# Substitutions in a minibinder against pyruvate/ketoisovalerate oxidoreductase

The target is a bacterial pyruvate/ketoisovalerate oxidoreductase, possibly a single domain of it.

Target sequence: MAYHSVIAAGFGGQGVMLFGQILSMAAMFDGKFTTWLPSFGPEMRGGTANCTIIISDDYIASPVVDEPSEVVAFNLPSMIKFEKTLKENGILIINSSVIDKRPHREDIKIIKIPANSIADELGNIKVSNMVMLGAYLKATKAVSFKSVEKALQERLTGKKNEMININLEAIKAGMKEVVK

Starting binder sequence: MTWKEIFQEVDKMSDEERQAAAEWAKQQLEQGKANDVERYPLLNLIEMVEAGASTEAWEEMIEFADDLDRLLAQ

Predicted starting complex, target first:
């Protein structure tokens, strides 16, 4: 029985909310229980934005996550804040294009993804969030790639195929970046 | 009423009215109405009211509720 509790966090404009929305929608297409909860506390206003995603084979009693199994950090302040919250043996995924500090936790798996560089090589820096999603998918297998594709198509309804395709290529690139 | 409309209306409510909406959502869950897809927005409504979610969080949820409404219509 799979259970994933994920905090994705960064600055506004880094696509943190879309990351979580696509992940939650993909979980729905895979027939899993899921929540997506946006959060902007007073300490988060103007600095960081985050969302919490739960994906479970069992009923979810609350959308609140105190000790996530995974943290996806889009910037340094988010890594510093949410690294502390990870459960033992959790997974921390960081955007190494903008995070040059070593995480302090020694009891977690750390995955460094140069998401901005990869997105830039694909020709659109705005898809760095999808590179991060690709890394998440490879690391956890929380949802199927097929369902992520369906979620993108649904979320980007009315957009040109080029926009959908670049997001899918970014996800694939992130998946390739994660070994094993 | 669509989920987008529900979140929009609760966002406009006073604190007391929001609490009543959260109690309504809890009752829907207790009555076993929440299938997989309907549980999600009910859980979110409860938490966003009880935690005192920011204006930005309400705006983000309203936008996503539009997507949920489309998925439920399928």
């Amino acid at each position: 029985m799979a259970y994933h509790s994920v905090i994705a966090a960064g600055f506004g404009g880094q696509g943190v909310m879309l990351f979580g929305q696509i992940l939650s929608m993909a979980a729905m297409f895979d027939g899993k229980f899921t929540t997506w909860l946006p959060s902007f506390g007073p300490e988060m206003r103007g600095g960081t934005a985050n969302c919490t995603i739960i994906i479970s084979d069992d009923y979810i009693a609350s959308p609140v996550v105190d000790e996530p199994s995974e943290v996806v950090a889009f910037n340094l302040p988010s890594m510093i804040k949410f690294e502390k919250t990870l459960k033992e043996n959790g997974i921390l995924i960081i955007n190494s294009s903008v995070i040059d500090k070593r995480p302090h936790r020694e009891d977690i798996k750390i995955i460094k993804i140069p998401a901005n560089s990869i997105a830039d090589e694909l020709g659109n820096i705005k898809v760095s969030n999808m590179v991060m999603l690709g890394a998440y998918l490879k690391a956890t297998k929380a949802v199927s790639f097929k369902s992520v594709e369906k979620a993108l198509q649904e979320r980007l309804t009315g957009k040109k195929n080029e926009m959908i395709n670049i997001n899918l290529e970014a996800i694939k690139a992130g998946m390739k970046e994660v070994v094993k | 009423m669509t989920w987008k409309e529900i979140f929009q209306e609760v966002d406009k409510m006073s604190d007391e009215e929001r609490q009543a909406a959260a109690e309504w959502a809890k009752q829907q869950l207790e009555q076993g109405k929440a299938n997989d897809v309907e549980r999600y927005p009910l859980l979110n409504l409860i938490e966003m009211v009880e935690a005192g979610a920011s204006t930005e969080a309400w705006e983000e949820m309203i936008e996503f509720a539009d997507d949920l409404d489309r998925l439920l219509a399928q």

Nothing here has been tested in the laboratory, and all structures and effects on binding are predictions.

## Step 1

Q: The binder's Phe64, on helix 4, rests against the target's Gln21, Met25 and Trp36. In your view, is F64W predicted to make the binder stick better?

A: No, predicted binding worsens, and the starting design remains the parent sequence. The variant's placement is too uncertain to assign contacts. Tryptophan's larger ring may not fit a space that suits phenylalanine.

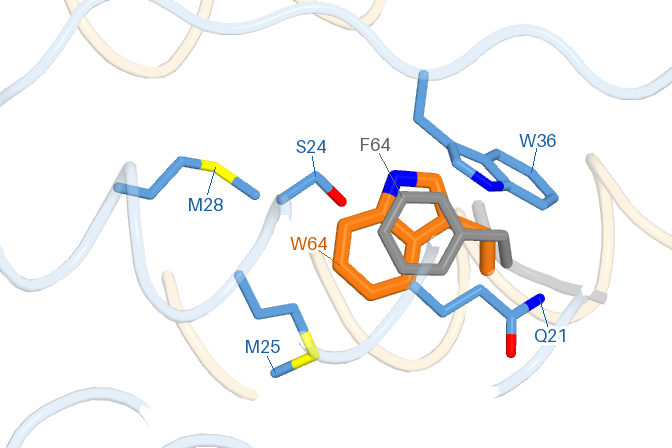
F64W beside the target's Gln21, Met25 and Trp36, with the old side chain in gray, the new one in orange and target residues in blue. Each close-up shows one of several predicted models, with close polar atoms joined by dashes; the text counts only contacts that most of the models share.

## Step 2

Q: The binder's Ala57, on helix 4, touches the target's Pro38. True or false: relative to the parent sequence, A57F is predicted to favor binding.

A: False; it is predicted to disfavor binding strongly and is dropped. No reliable binding arrangement emerges, so one can only infer that a ring is too bulky where a methyl group meets the proline.

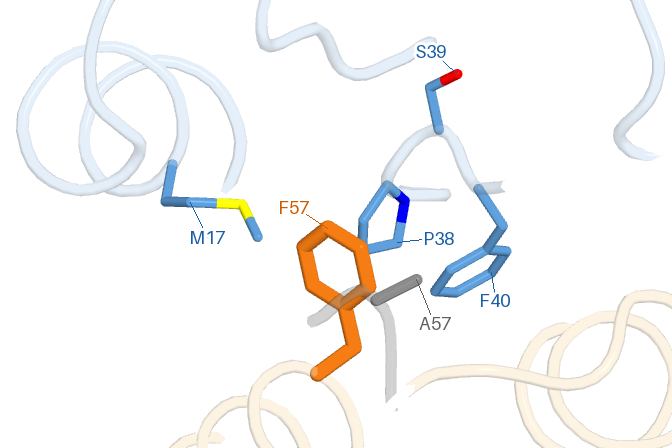
A57F near the target's Pro38 and Phe40.

## Step 3

Q: The binder's Asn44, on helix 3, hydrogen-bonds to the backbone of the target's Trp36. Suppose N44F were present. Would predicted binding be poorer?

A: Yes, far poorer, so Asn44 stays. The modelled complex is unreliable, but phenylalanine cannot form that side-chain hydrogen bond and may also crowd the target's strand.

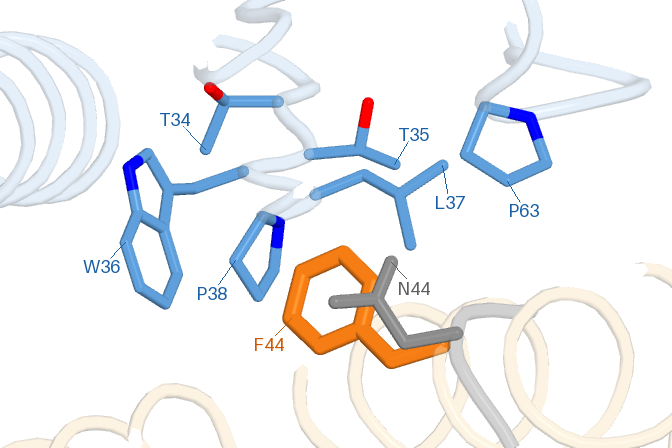
N44F, laid onto the earlier design's pose, near the target's Thr35, Trp36 and Leu37.

## Step 4

Q: The binder's Leu43, on helix 3, lies against the target's Ile60 and Pro63. Does L43G improve predicted binding?

A: Yes, it does, and L43G enters the parent sequence. Gly43 only grazes the target's Thr35, and the binder shifts. Its Tyr40 gains a hydrogen bond to the target's Ser24, and its Leu29 reaches Tyr59. The binder's Arg39 leaves the target's Tyr59 and Ile60 for Phe33, which binder Asp36 no longer touches. Glycine usually destabilizes a helix, but removing the leucine may let this one settle into a better position.

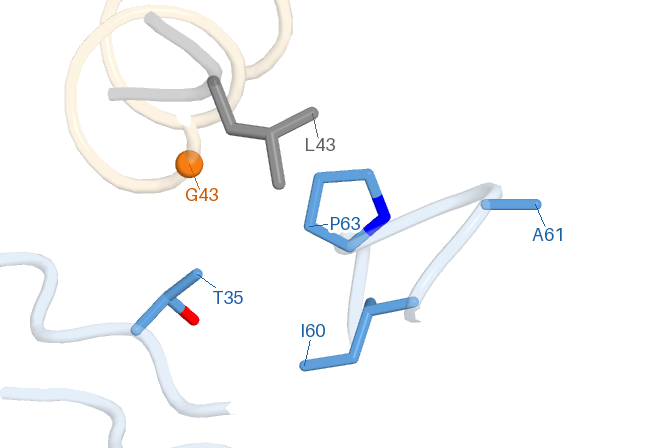
L43G near the target's Thr35, Ile60 and Pro63.

## Step 5

Q: The binder's Tyr40, on helix 3, hydrogen-bonds to the target's Ser24 and packs against Ser24, Met28, Thr34 and Thr35. True or false: Y40F is predicted to favor binding.

A: False; predicted binding falls sharply, and Tyr40 is kept. Phe40 retains the packing and adds the target's Trp36, but has no hydroxyl for Ser24. The binder's Met48 and Ala51 also lose touch with the target's Leu37. The hydroxyl probably helps hold the helix in place.

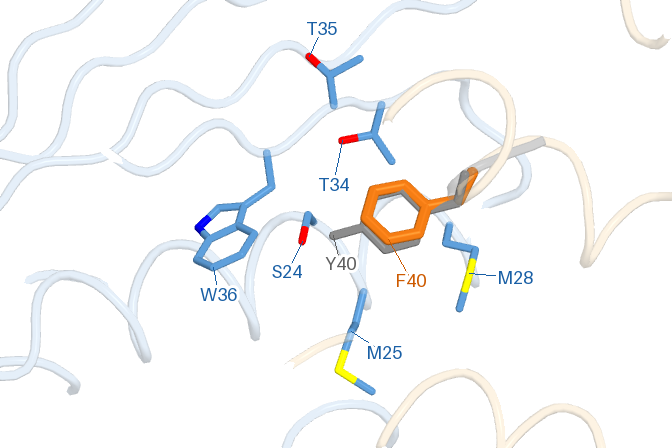
Y40F among the target's Ser24, Met28, Thr34, Thr35 and Trp36.

## Step 6

Q: The binder's Glu47, on helix 3, hydrogen-bonds to the target's Thr35 and touches Leu37 and Pro63. Suppose E47A were present. Would the binder be predicted to bind more poorly?

A: No, it is predicted to bind better, and E47A is carried forward. Ala47 keeps only the contact with the target's Pro63, which the binder's Glu50 now touches too. Holding a carboxylate beside these nonpolar residues may cost more than its hydrogen bond returns.

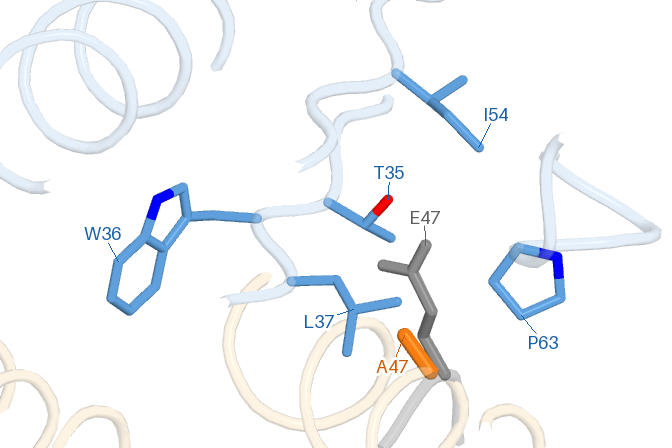
E47A near the target's Thr35, Leu37 and Pro63.

## Step 7

Q: The binder's Asn44 still hydrogen-bonds to the backbone of the target's Trp36. Would you expect N44Y to make the binder stick better?

A: No, predicted binding becomes far worse, and the substitution is discarded. Tyr44 packs against the target's Met28, Thr35 and Trp36 and hydrogen-bonds to Ser24. However, its backbone bond is gone, and the binder's Tyr40 loses Ser24, bonding to the target's Lys32 backbone instead. The new ring seems to compete with an existing anchor.

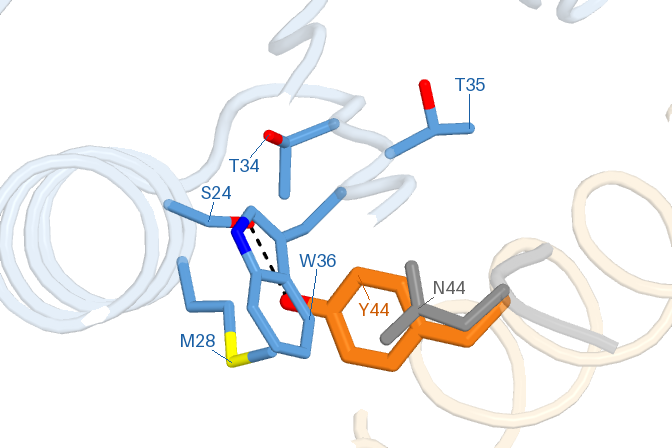
N44Y beside the target's Ser24, Met28, Thr35 and Trp36.

## Step 8

Q: The binder's Met48, on helix 3, sits against the target's Leu37 and Pro38. True or false: relative to the parent sequence, M48F is predicted to favor binding.

A: False; it is predicted to disfavor binding and is not kept. Phe48 adds the target's Trp36 to those contacts, but the binder's Glu60 loses Met17, Trp36 and Pro38. A rigid ring may disturb neighboring packing that flexible methionine accommodates.

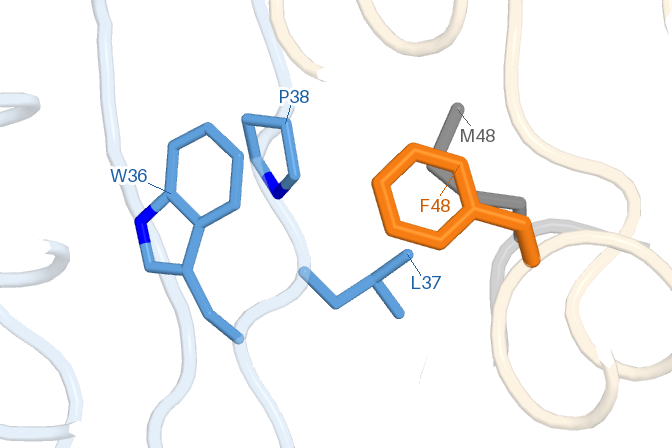
M48F beside the target's Trp36, Leu37 and Pro38.

## Step 9

Q: The binder's Leu71, on helix 4, contacts the target's Phe29 and Glu154. Suppose L71I were present. Would predicted binding suffer?

A: No, it improves, and L71I joins the parent sequence. Ile71 keeps the target's Glu154 and touches Met25 in place of Phe29. Branching nearer the backbone may suit this largely nonpolar patch, though so small an exchange of contacts does not clearly explain the gain.

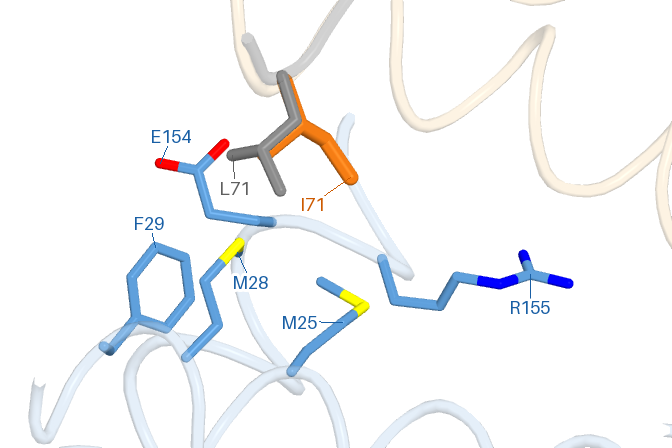
L71I near the target's Met25, Phe29 and Glu154.

## Step 10

Q: The binder's Glu60, on helix 4, lies against the target's Met17, Trp36, Pro38 and Phe40. Does E60A make it stick better in the prediction?

A: No, predicted binding stays roughly where it was, and Glu60 is retained. Ala60 still touches the target's Pro38 and Phe40. Elsewhere, binder Tyr40 gains the target's Trp36 and binder Phe64 gains Arg155, while binder Ile71 loses Met25. Glutamate's charge and reach appear dispensable here.

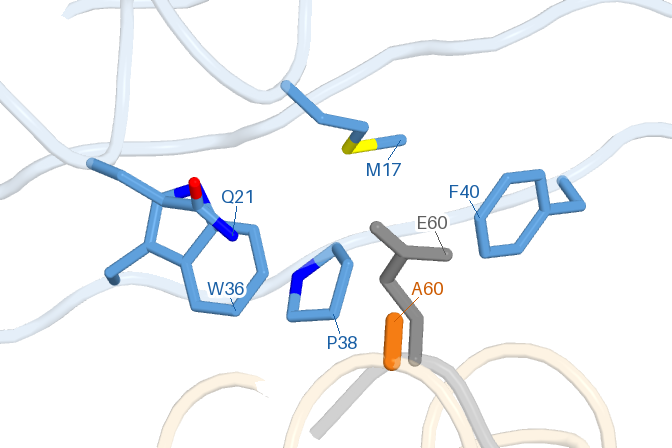
E60A near the target's Met17, Trp36, Pro38 and Phe40.

## Step 11

Q: The binder's Ala51, on helix 3, touches the target's Leu37. True or false: A51K is predicted to favor binding.

A: False; predicted binding weakens, so Ala51 stays. Lys51 still meets the target's Leu37, but binder Met48 loses Pro38 and binder Glu60 loses Met17. The long, charged side chain finds no polar partner on the target and may loosen nearby packing.

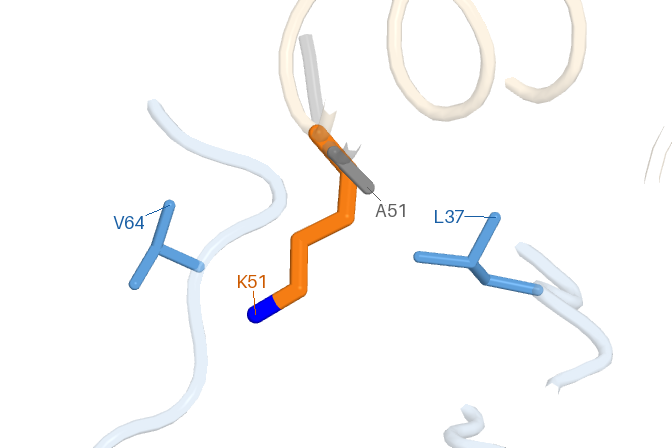
A51K near the target's Leu37 and Val64.

## Step 12

Q: Suppose N44D replaced the binder's Asn44, which hydrogen-bonds to the backbone of the target's Trp36. Would predicted binding be poorer?

A: Yes, much poorer, and the parent sequence is unchanged. Asp44 still bonds to that backbone, so the contacts do not explain the loss. Aspartate matches asparagine in size, but its charge may be costly to bury, and it lacks the amide's ability to donate a hydrogen bond.

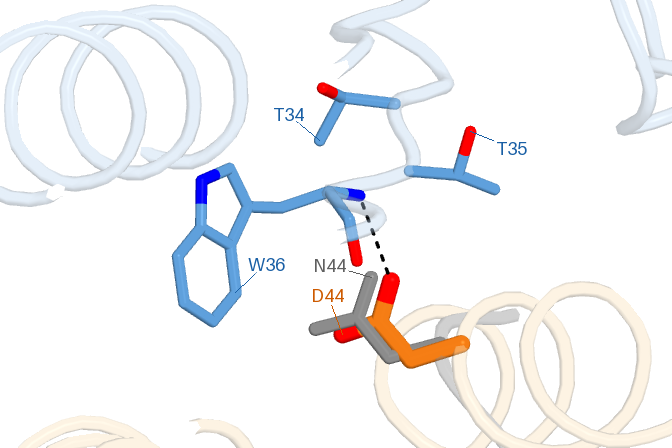
N44D beside the target's Thr34, Thr35 and Trp36.

## Step 13

Q: The binder's Asp36, on helix 3, has no consistent target contact in the parent sequence. What is your view: does D36S improve predicted binding?

A: Yes, it improves it, and D36S is carried forward. Ser36 hydrogen-bonds to the backbone of the target's Met28 and touches Gly31. Binder Val37 gains the target's Met28, binder Arg39 bonds to the Gly31 backbone, and binder Arg70 reaches Thr157, although the binder's Glu60 and Ile71 lose some packing. A small, neutral hydroxyl can probably approach this backbone more easily than a carboxylate.

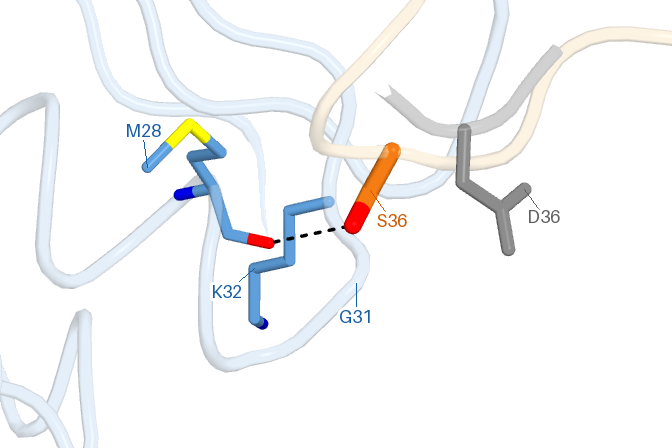
D36S near the target's Met28, Gly31 and Lys32.

## Step 14

Q: The binder's Tyr40 hydrogen-bonds to the target's Ser24 and packs against Ser24, Met28 and Thr34. True or false: with Ser36 now in the parent sequence, Y40F is predicted to favor binding.

A: False; it is again predicted to disfavor binding and is dropped. Phe40 adds the target's Thr35 but cannot bond to Ser24, and the binder's Ser36 loses its hold on Met28 and Gly31. Losses in both backgrounds suggest that the hydroxyl matters.

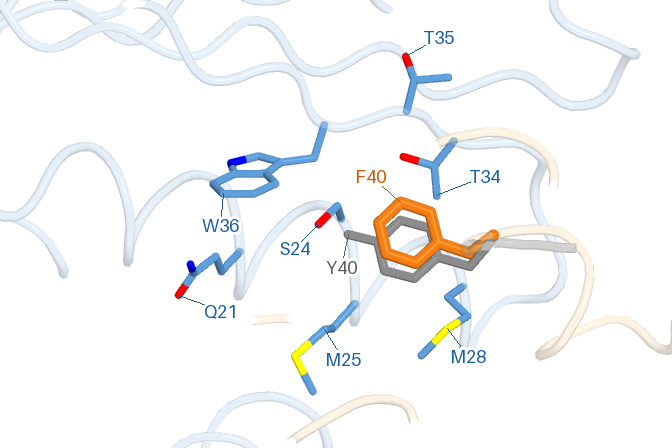
Y40F among the target's Ser24, Met28, Thr34 and Thr35.

## Step 15

Q: The binder's Met48 still touches the target's Leu37 and Pro38. Suppose M48F were present in the current parent sequence. Would predicted binding be poorer?

A: No, about as good as before, and Met48 is retained. Phe48 again adds the target's Trp36, while binder Glu60 loses only Pro38. Glu60 has already given up the target's Met17 and Trp36 in step 13, so the ring may have less to disturb.

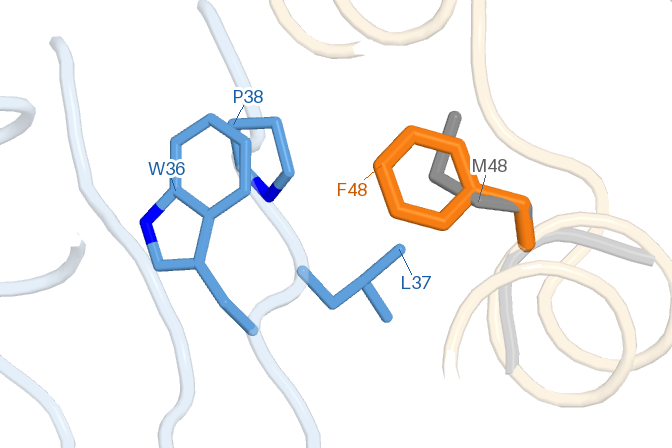
M48F beside the target's Trp36, Leu37 and Pro38.

## Step 16

Q: The binder's Ala47 touches the target's Thr35 and Pro63. Is A47Y predicted to make the binder stick better?

A: No, predicted binding is far worse, so Ala47 stays. Tyr47 keeps both contacts, packs against the target's Ile60 and bonds to its backbone. Yet binder Ser36 loses its bond to the target's Met28, binder Glu50 loses Pro63, and binder Ala51 loses Leu37. Since alanine also outperforms glutamate here, a larger side chain may prop the helix away from the target.

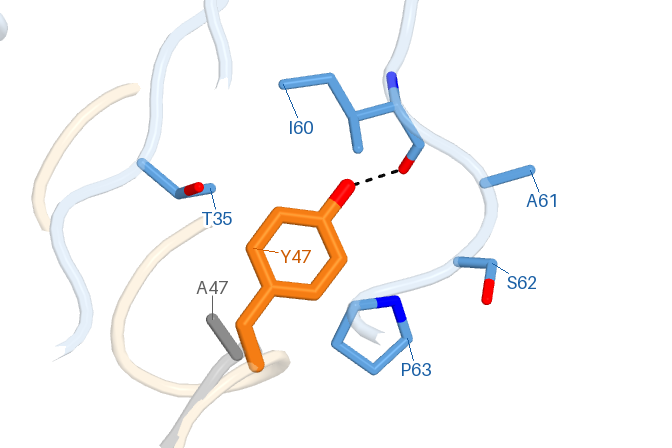
A47Y near the target's Thr35, Ile60 and Pro63.

## The final design

The best design comes from step 13 and combines L43G, E47A, L71I and D36S. It is predicted to bind far better than the starting design, with a confidently modelled interface.

Final binder sequence: MTWKEIFQEVDKMSDEERQAAAEWAKQQLEQGKANSVERYPLGNLIAMVEAGASTEAWEEMIEFADDLDRILAQ

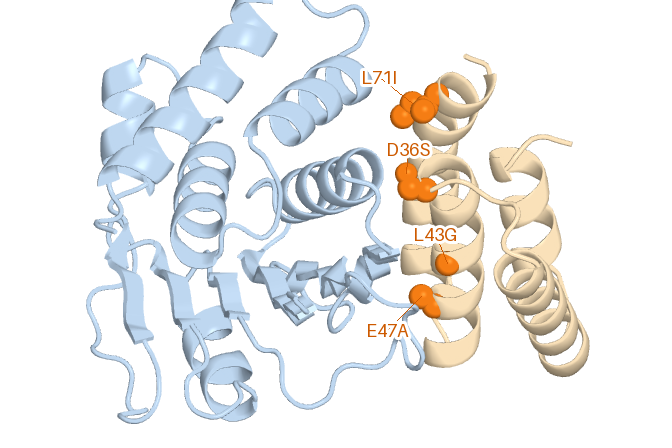
The final complex, with the target in pale blue, the binder in pale orange and side chains that differ from the start as orange spheres.

## What this target wants from a binder

On binder helix 3, the predictions favor precise, neutral hydrogen-bonding groups: Ser36 for the target's Met28 backbone, Tyr40 for Ser24, and Asn44 for the Trp36 backbone. They favor small residues nearby, with Gly43 and Ala47 facing the region around the target's Thr35 and Pro63. The binder's Met48 and Ala51 cover the target's Leu37.

On helix 4, they favor Ala57 against the target's Pro38, Phe64 against Gln21, Met25 and Trp36, and Ile71, which ends up against Phe29 and Glu154. The binder's Asp67 and Arg70 form modelled salt bridges with the target's Arg155 and Glu154, respectively, though neither is varied here. Binder position 60 tolerates alanine.

The predictions disfavor aromatic rings at binder positions 44, 47 and 57, tryptophan at 64, aspartate at 44, lysine at 51 and removal of the Tyr40 hydroxyl. Phenylalanine at 48 is neutral at best. Overall, they favor side chains that let both helices sit closely on the target over larger ones that add local contacts at their neighbors' expense.